Mutating a nanobody against a PEGA domain-containing protein

The target, a PEGA domain-containing protein from Alteromonadales (possibly one domain of it): MASKCKYAAVITVSLLLLSACFGPTGKVRIKTDIEKAQLLIDGEKASSIGKDFIELEVTAELHLFEVKALSEDEEWRYYGSEELLIPENATLEKHIYTQSKATEKRQRRLALEAKRREADNLADKVKREFLRRQAQEGGK

The starting nanobody: QVQLQESGGGLVQAGGSLRLSCAASGSTFRIDYMGWYRQAPGKQREFVAISNGINNQYAGSVKGRFTISRDNAKNTVYLQMNSLEPEDTAVYYCNVWAGRRFYWGQGTQVTVSA

The predicted pose of the binder on its target:
Amino acid sequence: MASKCKYAAVITVSLLLLSACFGPTGKVRIKTDIEKAQLLIDGEKASSIGKDFIELEVTAELHLFEVKALSEDEEWRYYGSEELLIPENATLEKHIYTQSKATEKRQRRLALEAKRREADNLADKVKREFLRRQAQEGGK
Amino acid sequence: QVQLQESGGGLVQAGGSLRLSCAASGSTFRIDYMGWYRQAPGKQREFVAISNGINNQYAGSVKGRFTISRDNAKNTVYLQMNSLEPEDTAVYYCNVWAGRRFYWGQGTQVTVSA
């Protein structure tokens, strides 16, 4: 029943974009704290979302809004969510803030850099010890 | 079963103030949202304000003039209405969202004279 009402993307011009809804509806003006992300409503892909408001019409009930994105270099994943009750015949505003987490790609890159740095440090220590011993043996 | 009792309605001159109250009782579920709607004669019921105890939302026509608040210990929601206009004349209904459904009060009349 609640999943039968598809939201309408009001960003564009036409009422023909509205899905048929059973029962009363309300509207939400919604944005996020990152430039481009995917909005999901009750687990289904809905619209692109960014720092500017978009307006959606949904059934007048509790909905779960999720925002997901991956950075261009794929080293960061962004996620935010809010449950929001949409009252009948209302327009509510919501700003969904995301949190970031390092991806496996970033973790692997940082681990490789750390191993490289350890190897460089060891090589430098060995070189300094070799040169120290040469100086002692040659000079006196 | 949730039972709602509104109070605080009445007659007031334009520019005046009223405070509405609504106490909820009988809920076997946590009351997640409490709010106010209103219905003027010959018009559809319209949203006024809603609160989840942390965040509040308002209809554009009342924002800045009306303030919703809650006393969670008493399961009571309030609507402070300032700078009242004749267009605010309506029956004001309390509603709650609990157990994934809406419950409605009987309403209280607010009349704003010019």
């Amino acid at each position: 029943m609640a999943s039968k009402c598809k939201y309408a993307a009001v960003i564009t011009v036409s009422l023909l974009l509205l899905s048929a809804c059973f029962g009363p509806t309300g509207k939400v003006r919604i944005k996020t704290d990152i430039e481009k992300a995917q909005l999901l409503i009750d687990g289904e892909k809905a619209s692109s979302i960014g720092k500017d408001f978009i307006e959606l019409e949904v059934t007048a009930e509790l909905h779960l809004f999720e925002v997901k994105a991956l950075s261009e270099d794929e080293e960061w994943r962004y996620y935010g969510s809010e449950e929001l009750l949409i009252p009948e015949n209302a327009t509510l505003e919501k700003h969904i803030y995301t949190q970031s987490k390092a991806t496996e790609k970033r973790q692997r890159r940082l681990a490789l850099e750390a191993k490289r740095r350890e190897a460089d440090n060891l090589a430098d220590k060995v070189k300094r010890e070799f040169l120290r011993r040469q100086a002692q043996e040659g000079g006196k | 079963q949730v039972q709602l009792q509104e109070s605080g309605g009445g007659l007031v001159q334009a520019g005046g103030s009223l405070r509405l109250s609504c106490a909820a009782s009988g809920s076997t579920f946590r009351i997640d949202y409490m709010g106010w709607y209103r219905q003027a004669p010959g018009k559809q019921r319209e949203f006024v304000a809603i609160s989840n105890g942390i965040n509040n939302q308002y209809a554009g026509s009342v924002k800045g003039r009306f303030t919703i608040s809650r006393d969670n210990a008493k399961n009571t929601v309030y609507l402070q209405m300032n700078s009242l206009e004749p267009e605010d004349t309506a029956v004001y209904y309390c509603n709650v969202w609990a157990g994934r459904r809406f419950y409605w009060g009987q309403g209280t009349q607010v009349t704003v004279s010019a």

The site comprises target residues Ala60 to Leu62 and Glu83 to Leu92, strands and loops where hydrophobic side chains lie among glutamates. All structures and binding outcomes here come from computation, and none has been measured. Residues are numbered sequentially along each chain, without an antibody scheme. Every mutation is in the nanobody and is made on the parent, the best design so far.

1. What do N55S, R100L and F102G do? Asn55 in CDR2 has no steady contact, while in CDR3 Arg100 grazes target Glu61 and Phe102 rests on target Leu85. The mutations are predicted to weaken binding, and no reliable complex emerges. Losing the ring against Leu85 is a plausible cause, though it is not tested alone.

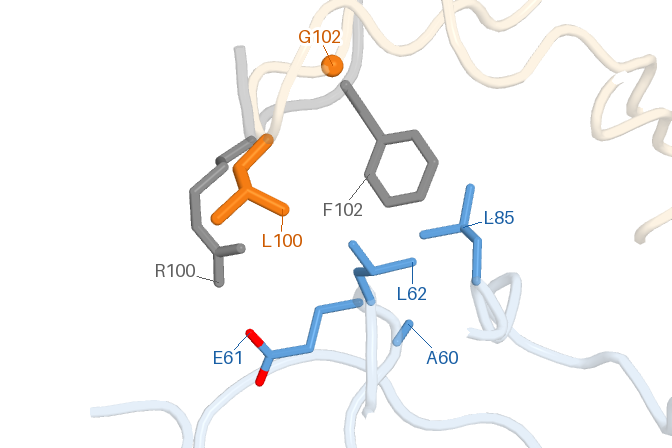
R100L and F102G near target Glu61 and Leu85, with old side chains gray, new ones orange and target residues blue. Dashes in these pictures mark polar contacts in a single prediction; the text goes by what most predictions agree on, which may be fewer bonds.

2. How do Y33D, I50L and W97E fare? Tyr33 (CDR1), Ile50 (CDR2) and Trp97 (CDR3) surround target Leu85, and both rings also meet target Leu62. Predicted binding weakens, with no settled arrangement. Two carboxylates probably suit this hydrophobic patch and its acidic rim poorly.

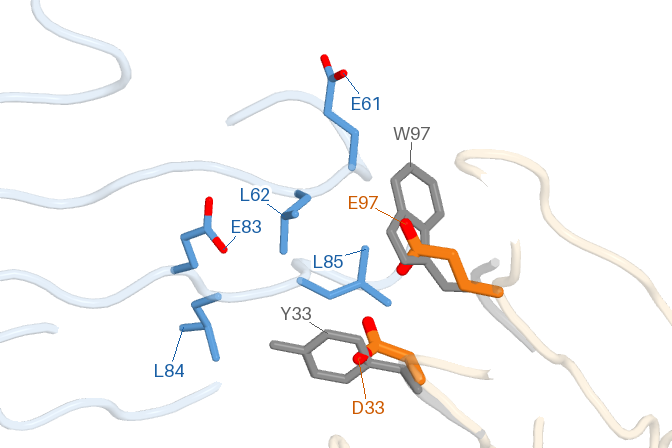
Y33D and W97E overlaid on the parent's pose, near target Glu61, Leu62 and Leu85.

3. What follows from Y33I, I50T and F102W? All three old residues contact target Leu85, and Ile50 also reaches target Pro87. The set is predicted to weaken binding. Without a dependable structure, the loss cannot be traced to any one mutation.

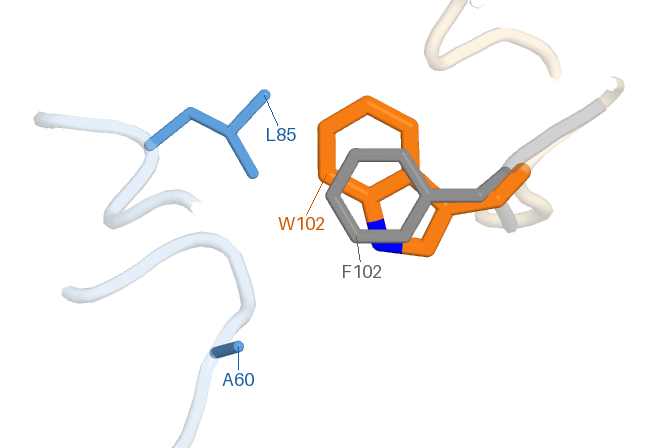
F102W overlaid on the parent's pose, beside target Ala60 and Leu85.

4. What if Y33S and R100K replace the ring on target Leu62 and Leu85 and the arginine skimming target Glu61? Binding is expected to weaken, and the mutant's placement is uncertain. Since lysine keeps the charge, uncompensated loss of the ring's packing seems the likelier cause.

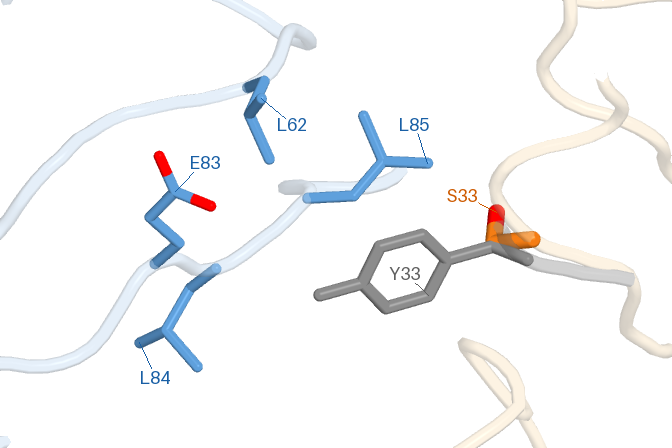
Y33S beside target Leu62 and Leu85.

5. How does binding respond to Y33H and F102L, which change two aromatics lying against target Leu85? It weakens in the prediction, leaving no clear pose. Both replacements are smaller and may cover that leucine less well.

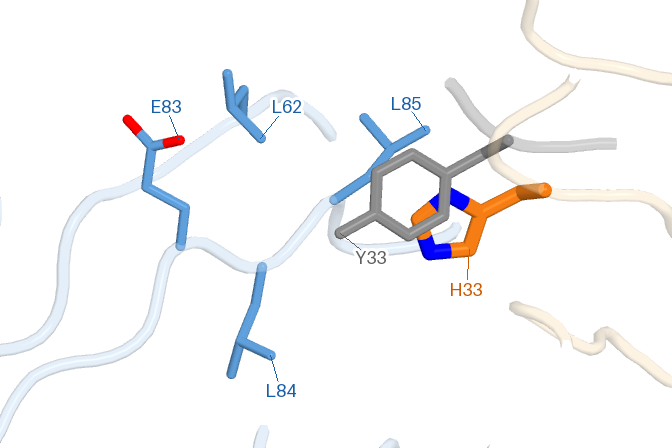
Y33H near target Leu62, Glu83, Leu84 and Leu85.

6. What about Y33H, Q57P and F102H? These alter the same aromatics plus Gln57 in CDR2, which touches target Leu92 and hydrogen-bonds to the backbone of target Glu93. The trio is predicted to weaken binding and yields no trustworthy complex. Proline lacks glutamine's side-chain amide, and the histidines may be too polar for the patch.

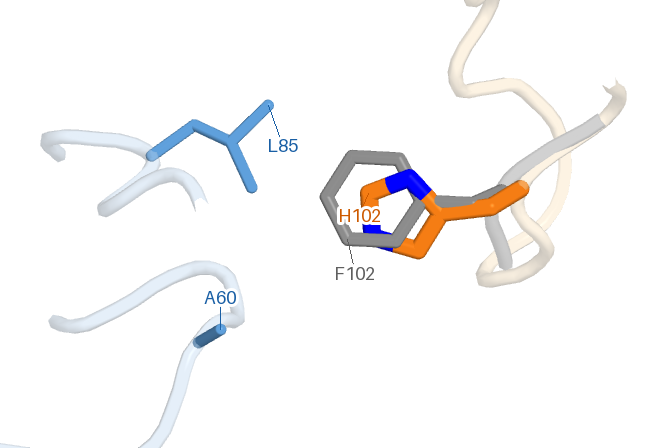
F102H overlaid on the parent's pose, near target Ala60 and Leu85.

7. What comes of Y33W and I54Y? Tyr33 lies against target Leu62 and Leu85, whereas Ile54 in CDR2 has no lasting contact. The pair is predicted to strengthen binding, and this mutant becomes the parent. Trp33 keeps both leucines and adds target Leu84, while Tyr54 makes no steady contact. The broader ring at 33 is the likely contributor, but the two mutations are not separated.

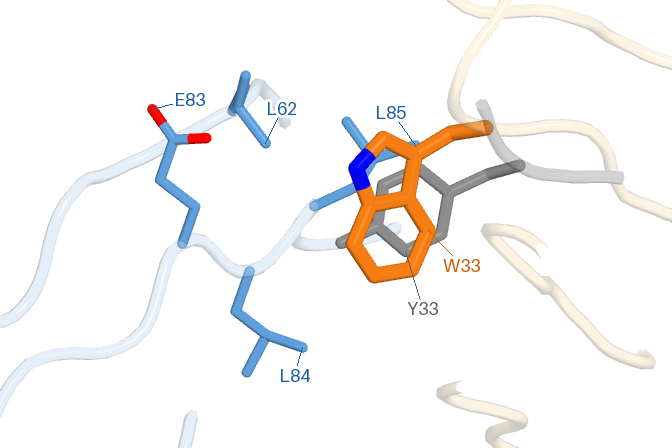
Y33W beside target Leu62, Leu84 and Leu85.

8. What is the effect of Q57M and W97L, given that Gln57 meets target Leu92 and Trp97 spans target Glu61, Leu62 and Leu85? Modelled binding weakens sharply, and the nanobody cannot be placed reliably. Leucine probably cannot cover what the indole does, although Q57M may share the blame.

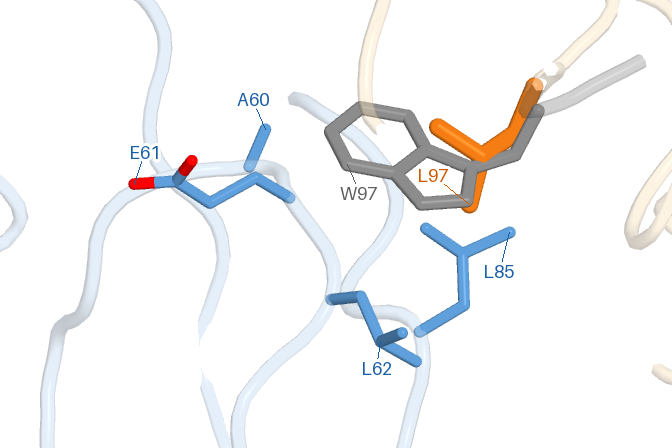
W97L near target Glu61, Leu62 and Leu85.

9. Where do I50V, N55D and F102Q lead? Ile50 contacts target Leu85 and Pro87, Asn55 brushes target Leu84 and Lys94, and Phe102 covers target Ala60 and Leu85. The changes are predicted to weaken binding. Asp55 forms a salt bridge with Lys94, but Val50 only grazes Pro87 and Gln102 has no stable contact. The lost hydrophobic packing seems to outweigh the new charge pair.

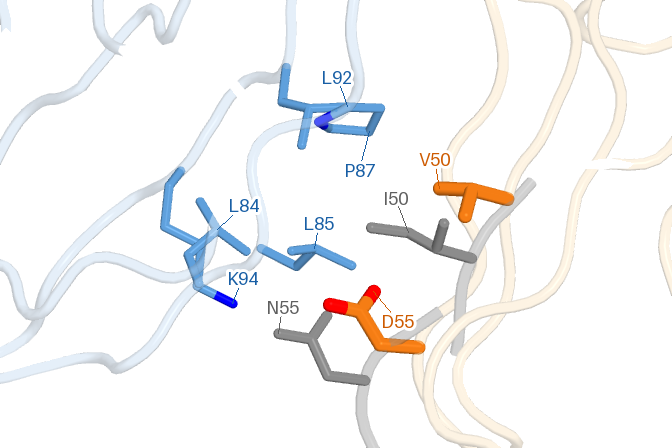
I50V and N55D near target Leu85, Pro87 and Lys94.

10. How do W33G, N52S and F102W play out? Trp33 touches target Leu62, Leu84 and Leu85, Asn52 in CDR2 has no steady partner, and Phe102 meets target Ala60 and Leu85. Predicted binding strengthens, and all three mutations carry forward. Gly33 hardly reaches Leu85, but Ser52 now sits against it. Trp102 hydrogen-bonds to the Ala60 backbone and contacts target Leu85 and Pro87, while Gln57 regains its bond to the target Glu93 backbone. The indole offers a donor that phenylalanine lacks, and glycine may make room for a closer fit. F102W also appears in mutant 3, so any benefit apparently depends on its company.

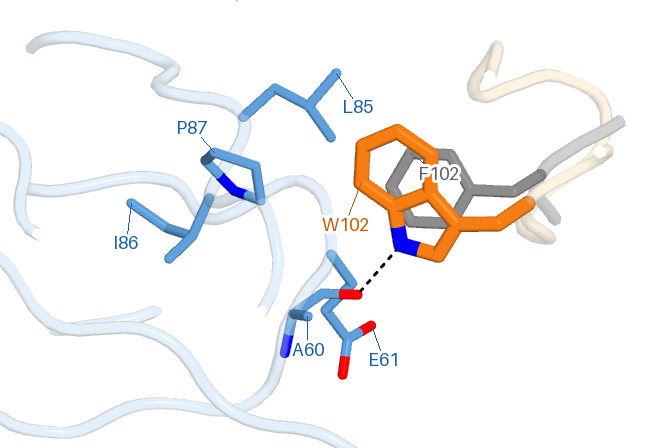
F102W beside target Ala60, Leu85 and Pro87.

11. What happens with G33V and S52A, where Gly33 skims target Leu85 and Ser52 presses against it? They are predicted to weaken binding greatly, and no convincing pose remains. Branched valine may crowd the rearranged interface, or the serine hydroxyl may matter.

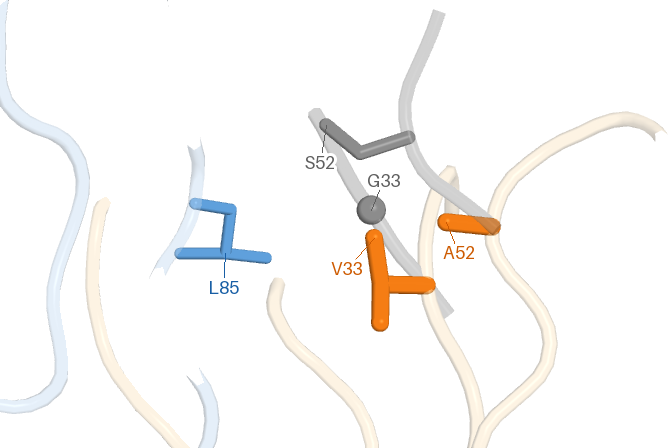
G33V and S52A beside target Leu85.

12. And G33S with Q57K? Gly33 is just within reach of target Leu85, and Gln57 engages target Leu92 and the Glu93 backbone. Computed binding is much weaker. No reliable structure shows why, though this parent may have little room at 33, and lysine may suit Leu92 poorly.

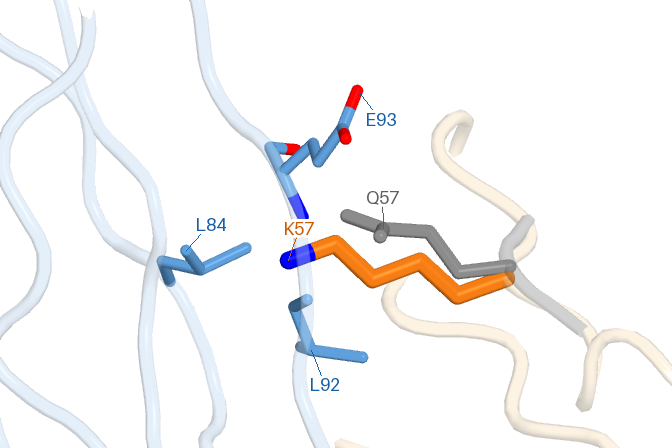
Q57K overlaid on the parent's pose, near target Leu92 and Glu93.

13. What do Q57L and Y58V bring? Gln57 contacts target Leu92 and the Glu93 backbone, while its CDR2 neighbour Tyr58 has no steady contact. They are predicted to strengthen binding, giving a new parent. Leu57 stays on Leu92 without the hydrogen bond, and Val58 remains unengaged. Tyr54 gains target Leu62 and Glu83, and framework Arg45 gains a backbone hydrogen bond with target Asn89. Meanwhile Phe47, Ser52 and Trp102 lose packing against target Leu92, Leu85 and Pro87, respectively. Pairing two leucines may encourage a favorable shift, though Y58V could act indirectly.

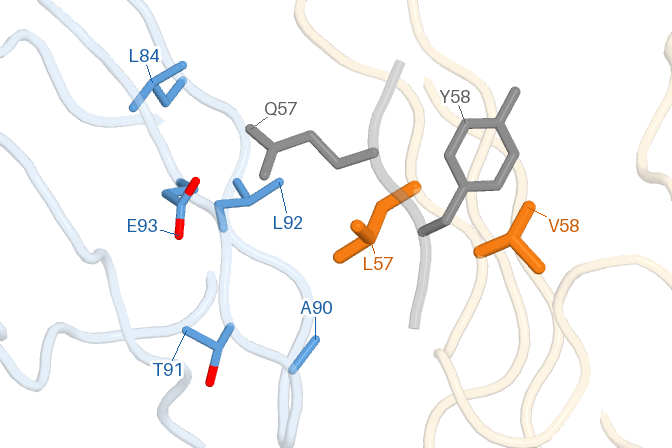
Q57L and Y58V with target Ala90, Thr91, Leu92 and Glu93.

14. How do Y54V and W102Y compare with the parent? Tyr54 covers target Leu62, Glu83 and Leu85, and Trp102 touches Leu85 while bonding to the target Ala60 backbone. Binding is predicted to weaken substantially. Val54 contacts only target Glu83 and Leu84, while Tyr102 leans on Ala60 and bonds to the target Ile86 backbone. Arg45 loses its salt bridge to target Glu88 and its bond to Asn89, and Asn55 leaves target Leu92. Uncovering Leu85 at two positions probably unsettles the wider interface.

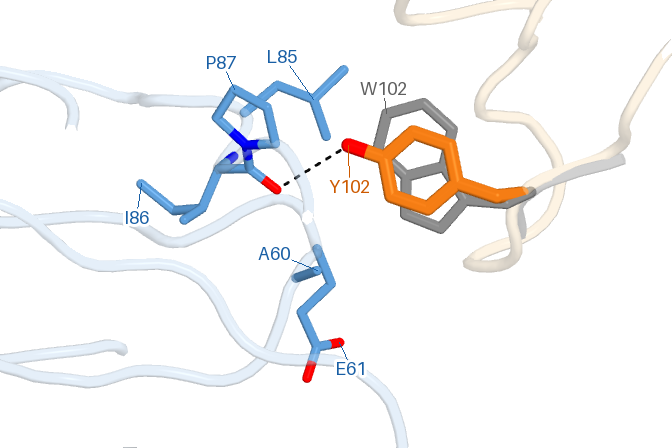
W102Y near target Ala60, Leu85 and Ile86.

15. What results from S52Y, N55M and L57Y? Ser52 grazes target Leu85, Asn55 touches that leucine and bonds to its backbone, and both Asn55 and Leu57 meet target Leu92. Modelled binding weakens. Tyr52 contacts target Leu62 and Leu85 and hydrogen-bonds to Glu83, Met55 moves to target Leu84, and Tyr57 keeps Leu92. However, Tyr54 loses Leu62 and Glu83, and Arg45 loses its bond to target Asn89. Tyr52 may merely displace Tyr54, while methionine gives up the backbone bond.

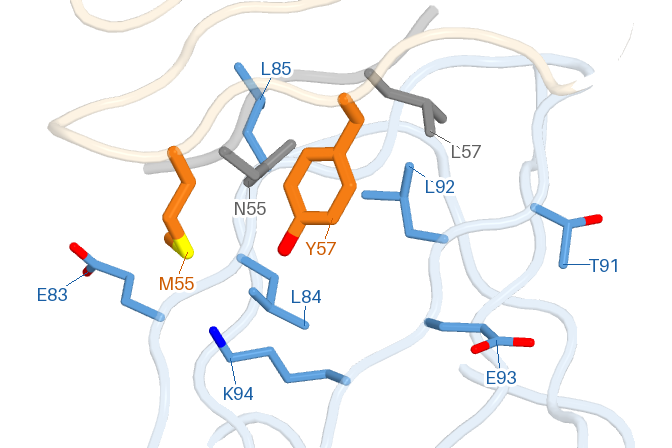
N55M and L57Y near target Leu84, Leu85 and Leu92.

16. What do Y54H and N55L change? Tyr54 lies across target Leu62, Glu83 and Leu85, while Asn55 bonds to the Leu85 backbone and touches target Leu92. The pair is predicted to weaken binding. His54 has no steady contact and Leu55 retains only Leu92. Ser52 returns to Leu85, but Arg45 loses its bond to target Asn89. The missing tyrosine packing and asparagine hydrogen bond probably both contribute.

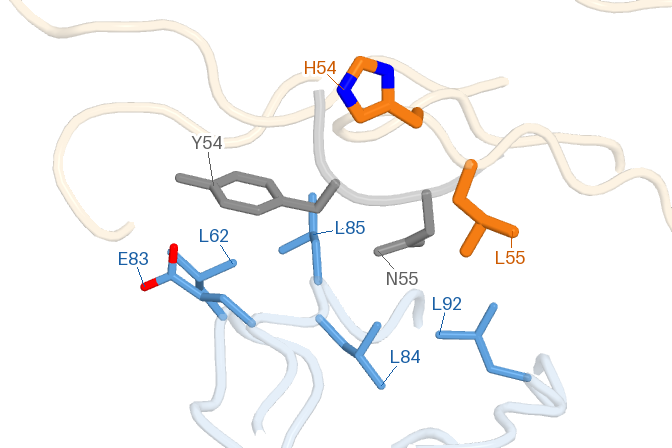
N55L and Y54H near target Leu62, Glu83, Leu85 and Leu92.

The best design is mutant 13, which is predicted to bind far more strongly than the start and has a confidently modelled interface. Relative to the start it carries Y33G, N52S, I54Y, Q57L, Y58V and F102W.

Its sequence: QVQLQESGGGLVQAGGSLRLSCAASGSTFRIDGMGWYRQAPGKQREFVAISSGYNNLVAGSVKGRFTISRDNAKNTVYLQMNSLEPEDTAVYYCNVWAGRRWYWGQGTQVTVSA

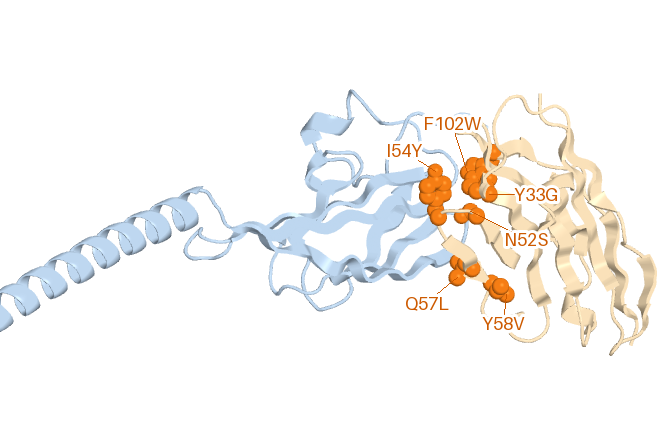
The whole final complex, with the target pale blue, the nanobody pale orange and side chains that differ from the start as orange spheres.

The predictions favor a binder that surrounds target Leu85 and nearby Leu62 with large aromatics: Tyr54, Trp97 and Trp102. They also favor hydrogen bonds to the target backbone, from Asn55 to Leu85, Trp102 to Ala60 and framework Tyr37 to Glu88. Hydrophobic Phe47 and Ile50 cover target Pro87, Leu57 meets target Leu92, and positively charged Arg45 pairs with target Glu88, against which framework Trp104 also rests. Position 33 depends on context, with glycine favored alongside Ser52 and Trp102.

Because the mutations all come in groups, these preferences are inferences. On that footing, the predictions argue against shrinking the aromatics at 54, 97 and 102, shortening Ile50, enlarging Gly33 or Ser52, or trading the amide of Asn55 for a hydrophobic side chain.